Interviewer: The target is a bacterial RES domain-containing protein: MIFHRCFAWDRSTATGTEGGALWFARAYQGDGRHDNPDAYGCLYLAEQAVSAVVEQLARFRGSVLVPQVLVRRGLPLALATIELVGRPRIVDLDEPAVLAANALRPSRVATRRRDVTQPQALGLYRRGAAGIRWWSTFESLWTNVTVFDRVADRLRVGKVRHLRVDDPTVREAADVLGIAPA

The starting design is a 65-residue minibinder: RPGEETLDEEEIDGYLVIASKNSEGELVALVYKDGEMIDSLELDSENYWETFKEKYKERKKFYKR

The two are predicted to dock like this:
Amino acid sequence: MIFHRCFAWDRSTATGTEGGALWFARAYQGDGRHDNPDAYGCLYLAEQAVSAVVEQLARFRGSVLVPQVLVRRGLPLALATIELVGRPRIVDLDEPAVLAANALRPSRVATRRRDVTQPQALGLYRRGAAGIRWWSTFESLWTNVTVFDRVADRLRVGKVRHLRVDDPTVREAADVLGIAPA
Amino acid sequence: RPGEETLDEEEIDGYLVIASKNSEGELVALVYKDGEMIDSLELDSENYWETFKEKYKERKKFYKR
């Protein structure tokens, strides 16, 4: 299955290290929706390329699309295709039966409160999940996937490209978020 | 610079750090070096400077590029 990841890229480093598309930065995680660094590392992927970019640009809503919004830690943002090989168990939180089976309510899943979403992810991880499929808070037709480091060896990096302000995917993400063209 | 409202600013280890709100009222730290924004961090609304300083200590290790 093919996903997308928007990340700060150093093309001179290995994929599993800082600046690489598959860096499980567990020691530095804790603020993400499904982060539980005491238990696991994770990565955030999207089924749509635009959703991956939206997740990185949302902090700039109402701003102007200048090149600096595409920089993190002094590195340019890039968009990678990521393949998840095999069929590891991804728990789909968009399915009502899955929510019921895990005593979850849609309103508690569709939240940005980390004190709500992180315990949900920890419980699913402890039950053996390889990842979590969840919908974007910006567009209900977009699907995001959190993958846990237990499946790190099932991830493959495909194409990687730097993002620029004139990239059509960047422009679409900015339009969705209300980030004005320069 | 990006952001709607500047709340605070501080120079830390040669970087200018600005706490701001975007148009949705979300807290964002913007990090500048030599007038150029090189990083941004989402902050929670509680103790945002302490949260930033914790994150900054670890992220700065990667800024040497």

Designer: All structures and binding outcomes here are computed, not measured.

Interviewer: Binder Arg59 rests against target Arg73, like charge beside like. Would R59K strengthen the predicted grip?

Designer: No, it weakens it greatly. No reliable pose emerges, so the contacts can't explain why such a mild swap costs so much. The starting design remains the template.

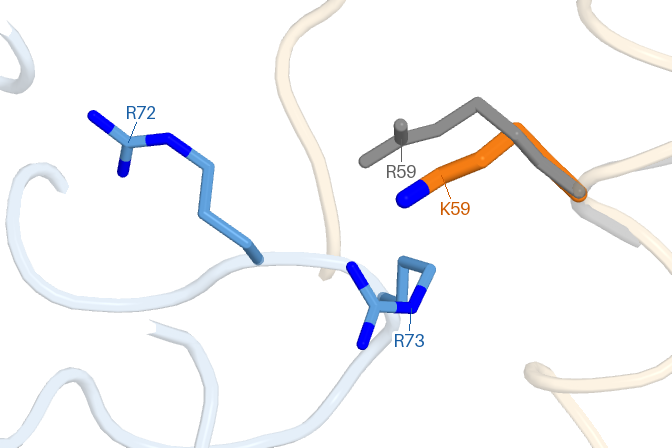
R59K laid onto the earlier pose near target Arg72 and Arg73, with the old side chain gray, the new one orange and target residues blue. These views use one predicted model apiece and draw its polar contacts as dashes; some don't hold up in repeat predictions, and the text doesn't count them.

Interviewer: Binder Thr51, in the helix, makes no steady target contact. How's binding affected by T51E?

Designer: Positively, in the prediction, and this design becomes the template. Glu51 finds no steady partner either, and binder Ser40 loses a hydrogen bond to target Arg72, so the contacts leave the gain unexplained.

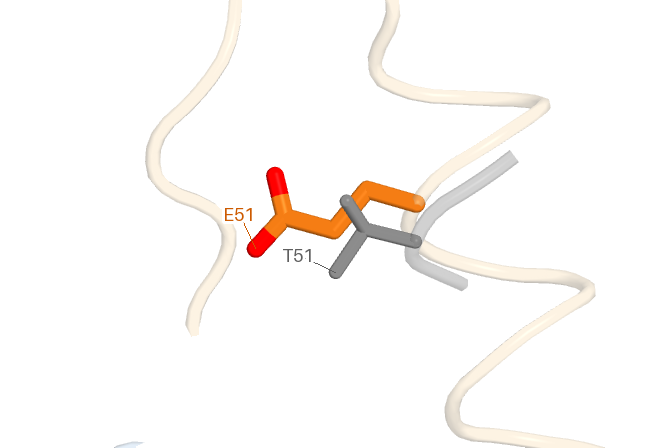
T51E, with no target residue close enough to draw.

Interviewer: Arg1, in the binder's opening loop, also lacks a steady partner. Is the design worse than the template after R1F?

Designer: No, it's predicted to bind about the same. Phe1 lies against target Phe60, Ser63, Val66 and Val69, but pinning down a flexible chain end may cost what that packing earns.

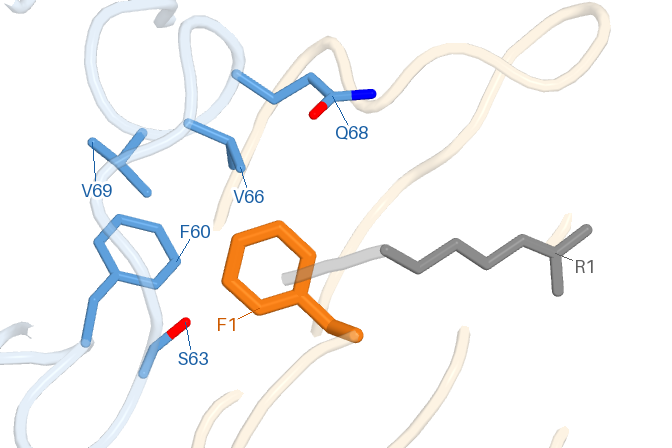
R1F with target Phe60, Ser63, Val66, Gln68 and Val69.

Interviewer: Binder Glu26, on the third strand, forms a salt bridge with target Arg61. Does E26Q improve binding?

Designer: No, it makes predicted binding far worse. The pose shifts, Gln26 only grazes target Ala182, and binder Asn22 and Val28 lose their packing against target Arg59. Glutamine is similar in size but neutral, so the charge probably anchors this region.

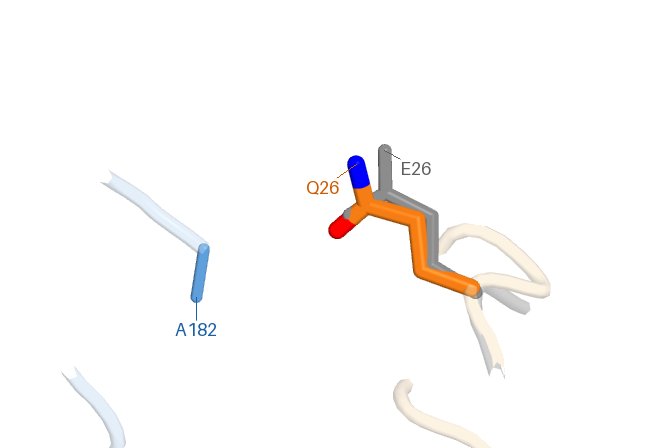
E26Q near target Ala182, with the old binder laid onto the new pose.

Interviewer: Tyr63, in the binder's helix, leans on target Arg73. Is the interaction likely to be reinforced by Y63D?

Designer: No, likely undermined, and severely. There's no trustworthy pose to inspect, but the arginine may be better served by a broad aromatic face than by a short acid.

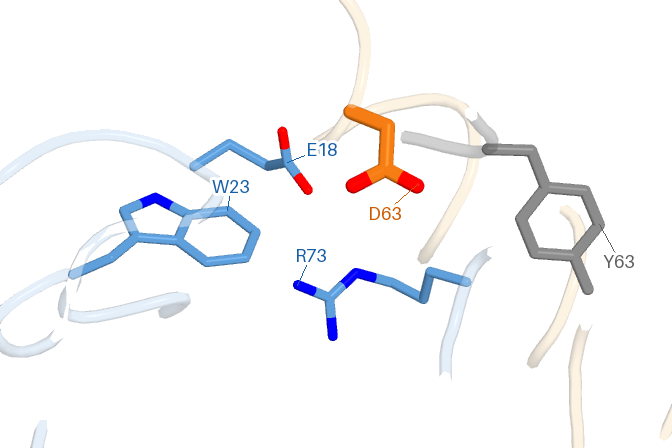
Y63D laid onto the earlier pose, with target Glu18, Trp23 and Arg73.

Interviewer: Glu4, in the binder's opening loop, just brushes target Gly62. Would E4L strengthen the grip?

Designer: Yes, it strengthens predicted binding, and joins T51E in the template. Leu4 nestles against target Phe60 and Ser63. Binder Leu30 also meets that phenylalanine, while binder Pro2 and Asn22 gain hydrogen bonds to the backbones of target Val64 and Ala58, respectively. Covering the ring with a hydrophobic side chain plausibly settles the whole patch.

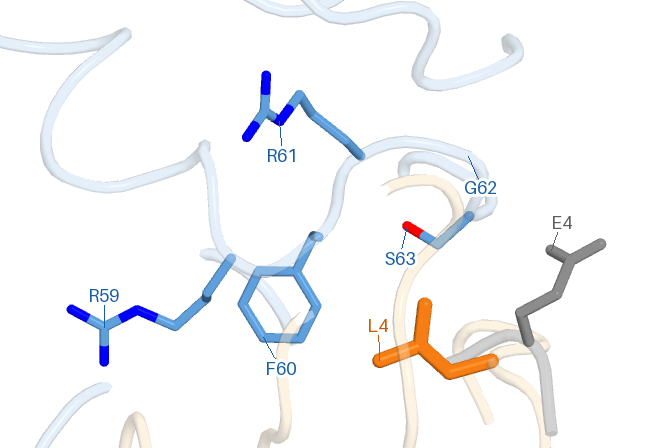
E4L beside the target loop from Arg59 to Ser63.

Interviewer: Binder Met37, on the fourth strand, touches target Phe60 and Gln68. How's predicted binding affected by M37E?

Designer: It isn't, really. Glu37 keeps only the Gln68 contact. Binder Arg1 now reaches target Phe60, which may compensate.

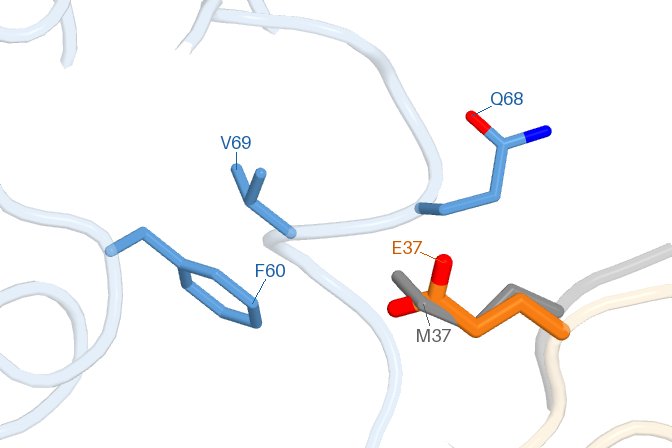
M37E with target Phe60, Gln68 and Val69.

Interviewer: Is the design worse than the template after M37Q, which replaces that same methionine with an amide?

Designer: No, modelled binding is about the same. Gln37 touches target Gln68 and hydrogen-bonds to its backbone, but leaves Phe60. Both swaps suggest that methionine's contact with the ring is dispensable.

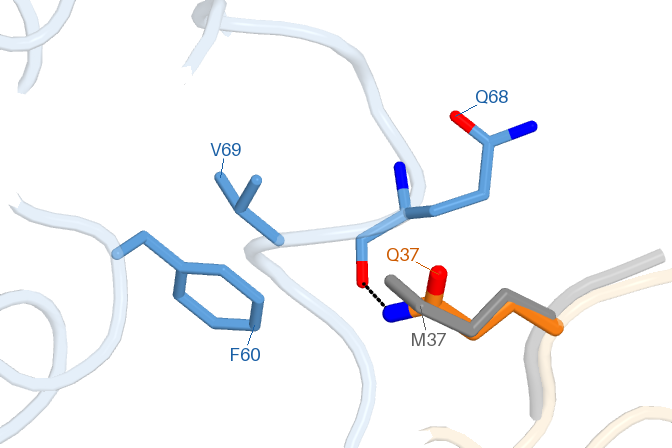
M37Q with target Phe60, Gln68 and Val69.

Interviewer: Binder Asn22, on the second strand, lies against target Arg59 and hydrogen-bonds to the backbone there and at Ala58. Does N22D improve binding?

Designer: No, it's predicted to be far worse. Asp22 trades those bonds for a salt bridge with target Arg61, and binder Ser23, Ile38 and Asp39 lose hydrogen bonds to the target backbone too. Aspartate lacks the amide's hydrogen-bond donor, which probably helps keep the two proteins aligned.

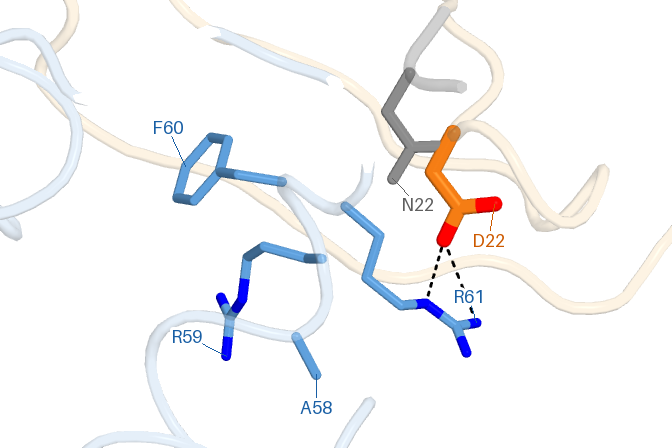
N22D with target Ala58, Arg59, Phe60 and Arg61.

Interviewer: Binder Pro2 touches target Phe60 and shares a backbone hydrogen bond with target Val64. Is P2S likely to reinforce the interaction?

Designer: No, it's likely left as is. Ser2 only skims target Ser63 and Val64, suggesting that contacts at the binder's tip contribute little.

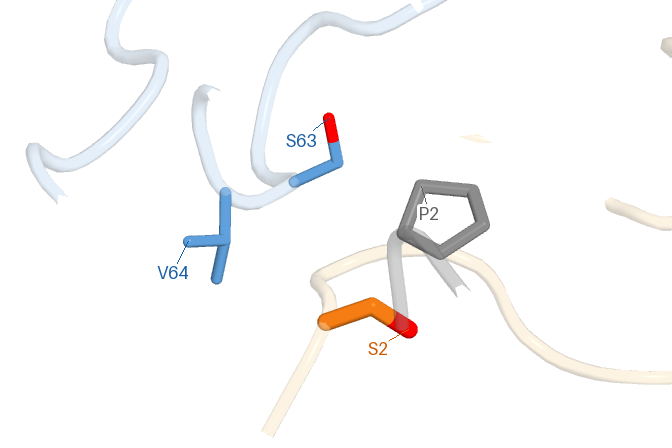
P2S near target Ser63 and Val64, with the old binder laid onto the new pose.

Interviewer: Binder Arg59 still sits against target Arg73. Would R59L strengthen the grip?

Designer: No, predicted binding stays roughly where it was. Leu59 meets target Tyr28 instead, and removing the like-charge pairing brings no net gain. Arginine seems unnecessary in this template; the lysine swap was made in a different one.

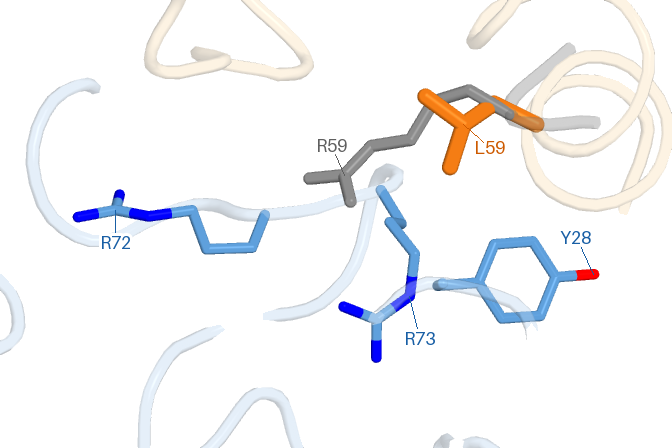
R59L with target Tyr28, Arg72 and Arg73.

Interviewer: Tyr56, in the binder's helix, has no lasting target contact. How's binding affected by Y56R?

Designer: Negatively, the prediction says. Arg56 has no steady partner either, and binder Asn22 loses its bond to target Ala58. The tyrosine might support the binder's own fold, but the contacts don't settle it.

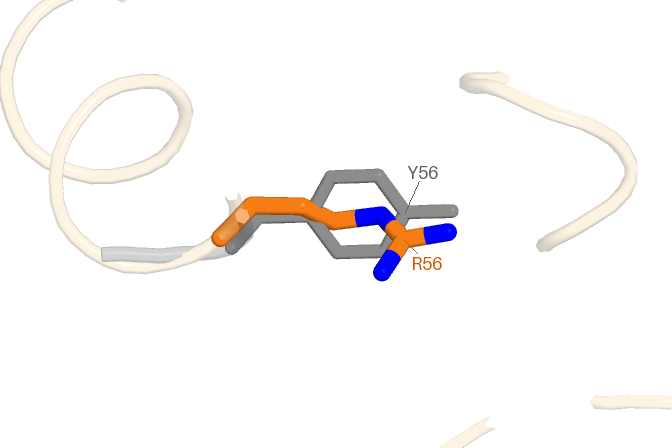
Y56R, with no target residue near enough to draw.

Interviewer: Further along that helix, Phe62 fits against target Glu18, Tyr28 and Arg73. Is the design worse than the template after F62K?

Designer: Yes, it's expected to bind worse. Lys62 forms a salt bridge with Glu18 but gives up the other partners. An exposed charge pair apparently can't replace the ring's broad packing.

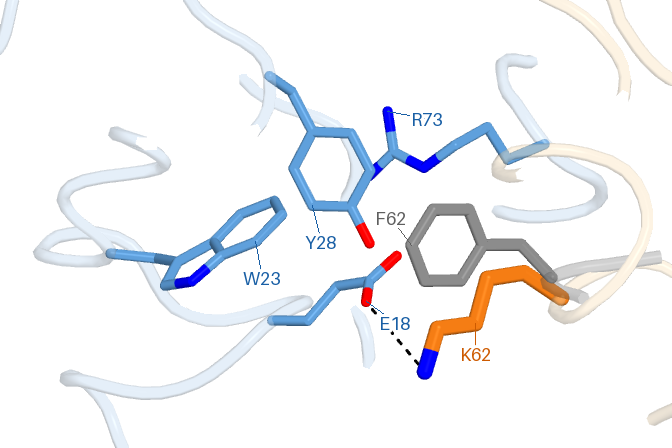
F62K with target Glu18, Trp23, Tyr28 and Arg73.

Interviewer: Binder Glu58, also in the helix, touches target Tyr28. Does E58D improve binding?

Designer: No, it's predicted to be roughly neutral. Asp58 still reaches the tyrosine, so the extra length seems unimportant.

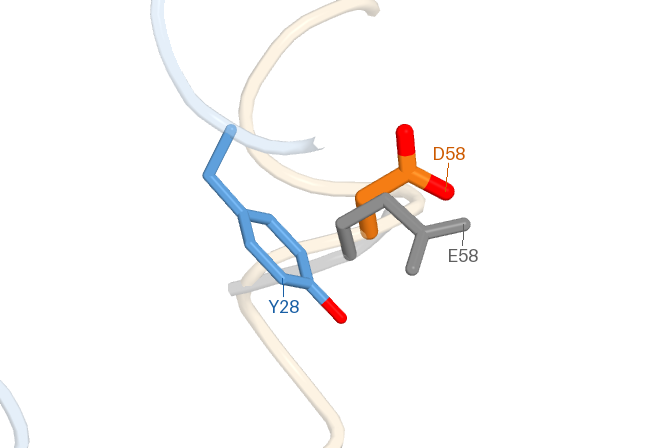
E58D with target Tyr28.

Interviewer: Binder Glu42, on the fourth strand, lies against target Arg59 in a salt bridge. Is E42D likely to reinforce the interaction?

Designer: No, it's likely unchanged. Asp42 keeps both packing and bridge, presumably because the flexible arginine accommodates either acid.

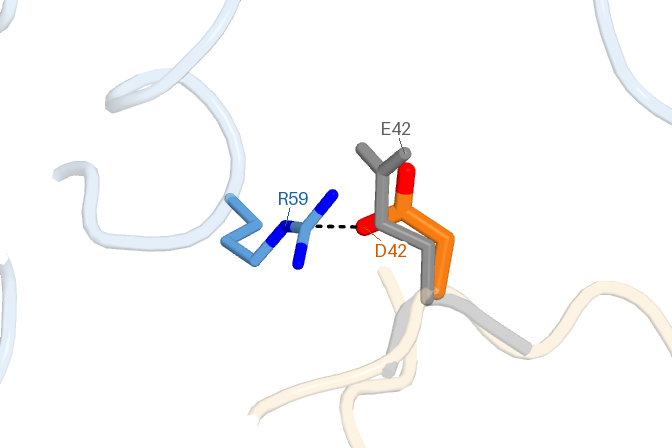
E42D with target Arg59.

Interviewer: Would R59A, trimming the binder's arginine beside target Arg73 to a methyl group, strengthen the grip?

Designer: No, computed binding stays about level. Like leucine, Ala59 touches target Tyr28. Neither length nor charge seems necessary here, which leaves the lysine result unexplained.

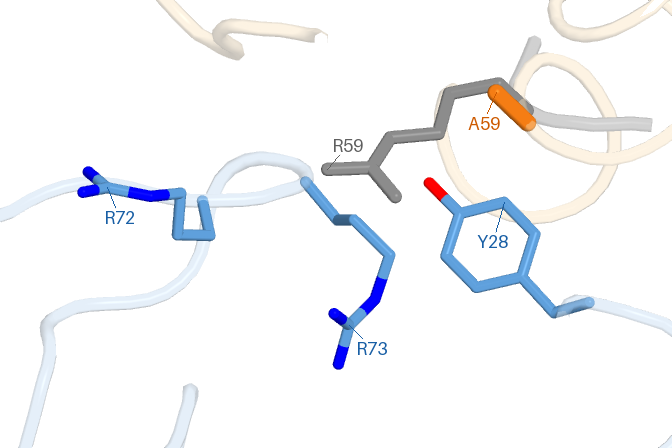
R59A with target Tyr28, Arg72 and Arg73.

Interviewer: Glu24, in a binder loop, rests on target Arg61. How's predicted binding affected by E24H?

Designer: Hardly at all. His24 keeps that contact and adds a hydrogen bond to the arginine. Packing lost elsewhere, on target Arg59, Phe60 and Arg73, may offset it.

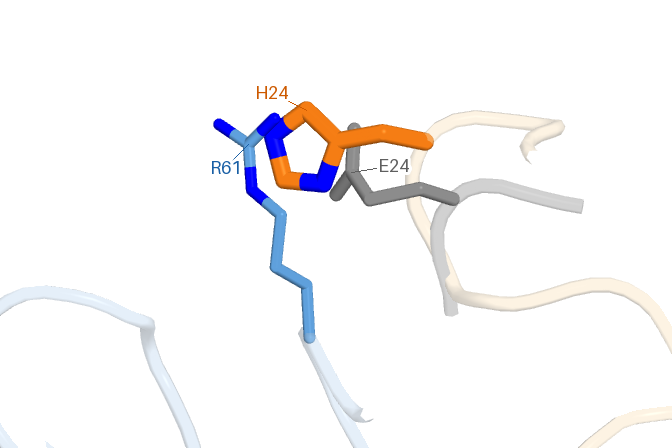
E24H with target Arg61.

Interviewer: Which design comes out best overall?

Designer: The one carrying E4L/T51E. Its interface is confidently modelled, and it's predicted to bind far better than the start: RPGLETLDEEEIDGYLVIASKNSEGELVALVYKDGEMIDSLELDSENYWEEFKEKYKERKKFYKR

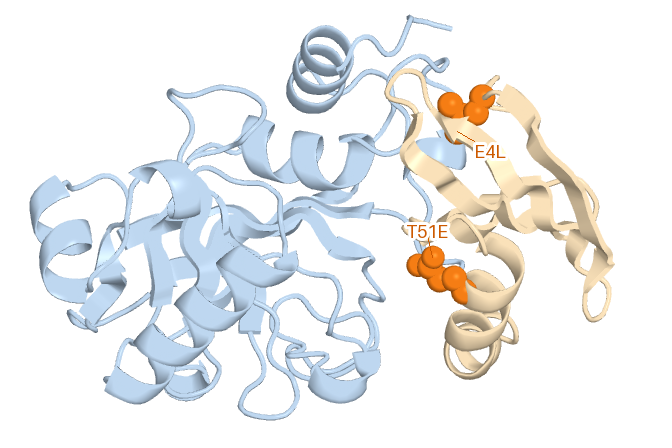
The final complex, with the target pale blue, the binder pale orange and the E4L/T51E side chains as orange spheres.

Interviewer: What does this target want from a binder?

Designer: Along the target loop holding Arg59, Phe60 and Arg61, the predictions favor a hydrophobic residue such as leucine at binder position 4, an amide at 22 to bond with the backbone, and an acid at 26 to pair with target Arg61 and Arg112. Around target Arg73, they favor aromatic rings at binder positions 62 and 63. They also prefer binder Glu51 and Tyr56, for less clear reasons.

Binder positions 1, 2, 24, 37, 42 and 58 tolerate the swaps tried. Position 59 accepts leucine or alanine, though lysine fares badly in the starting design. Above all, the predictions argue against neutralizing binder Glu26, or trading the Asn22 amide or those helix aromatics for charges, even where a new salt bridge forms.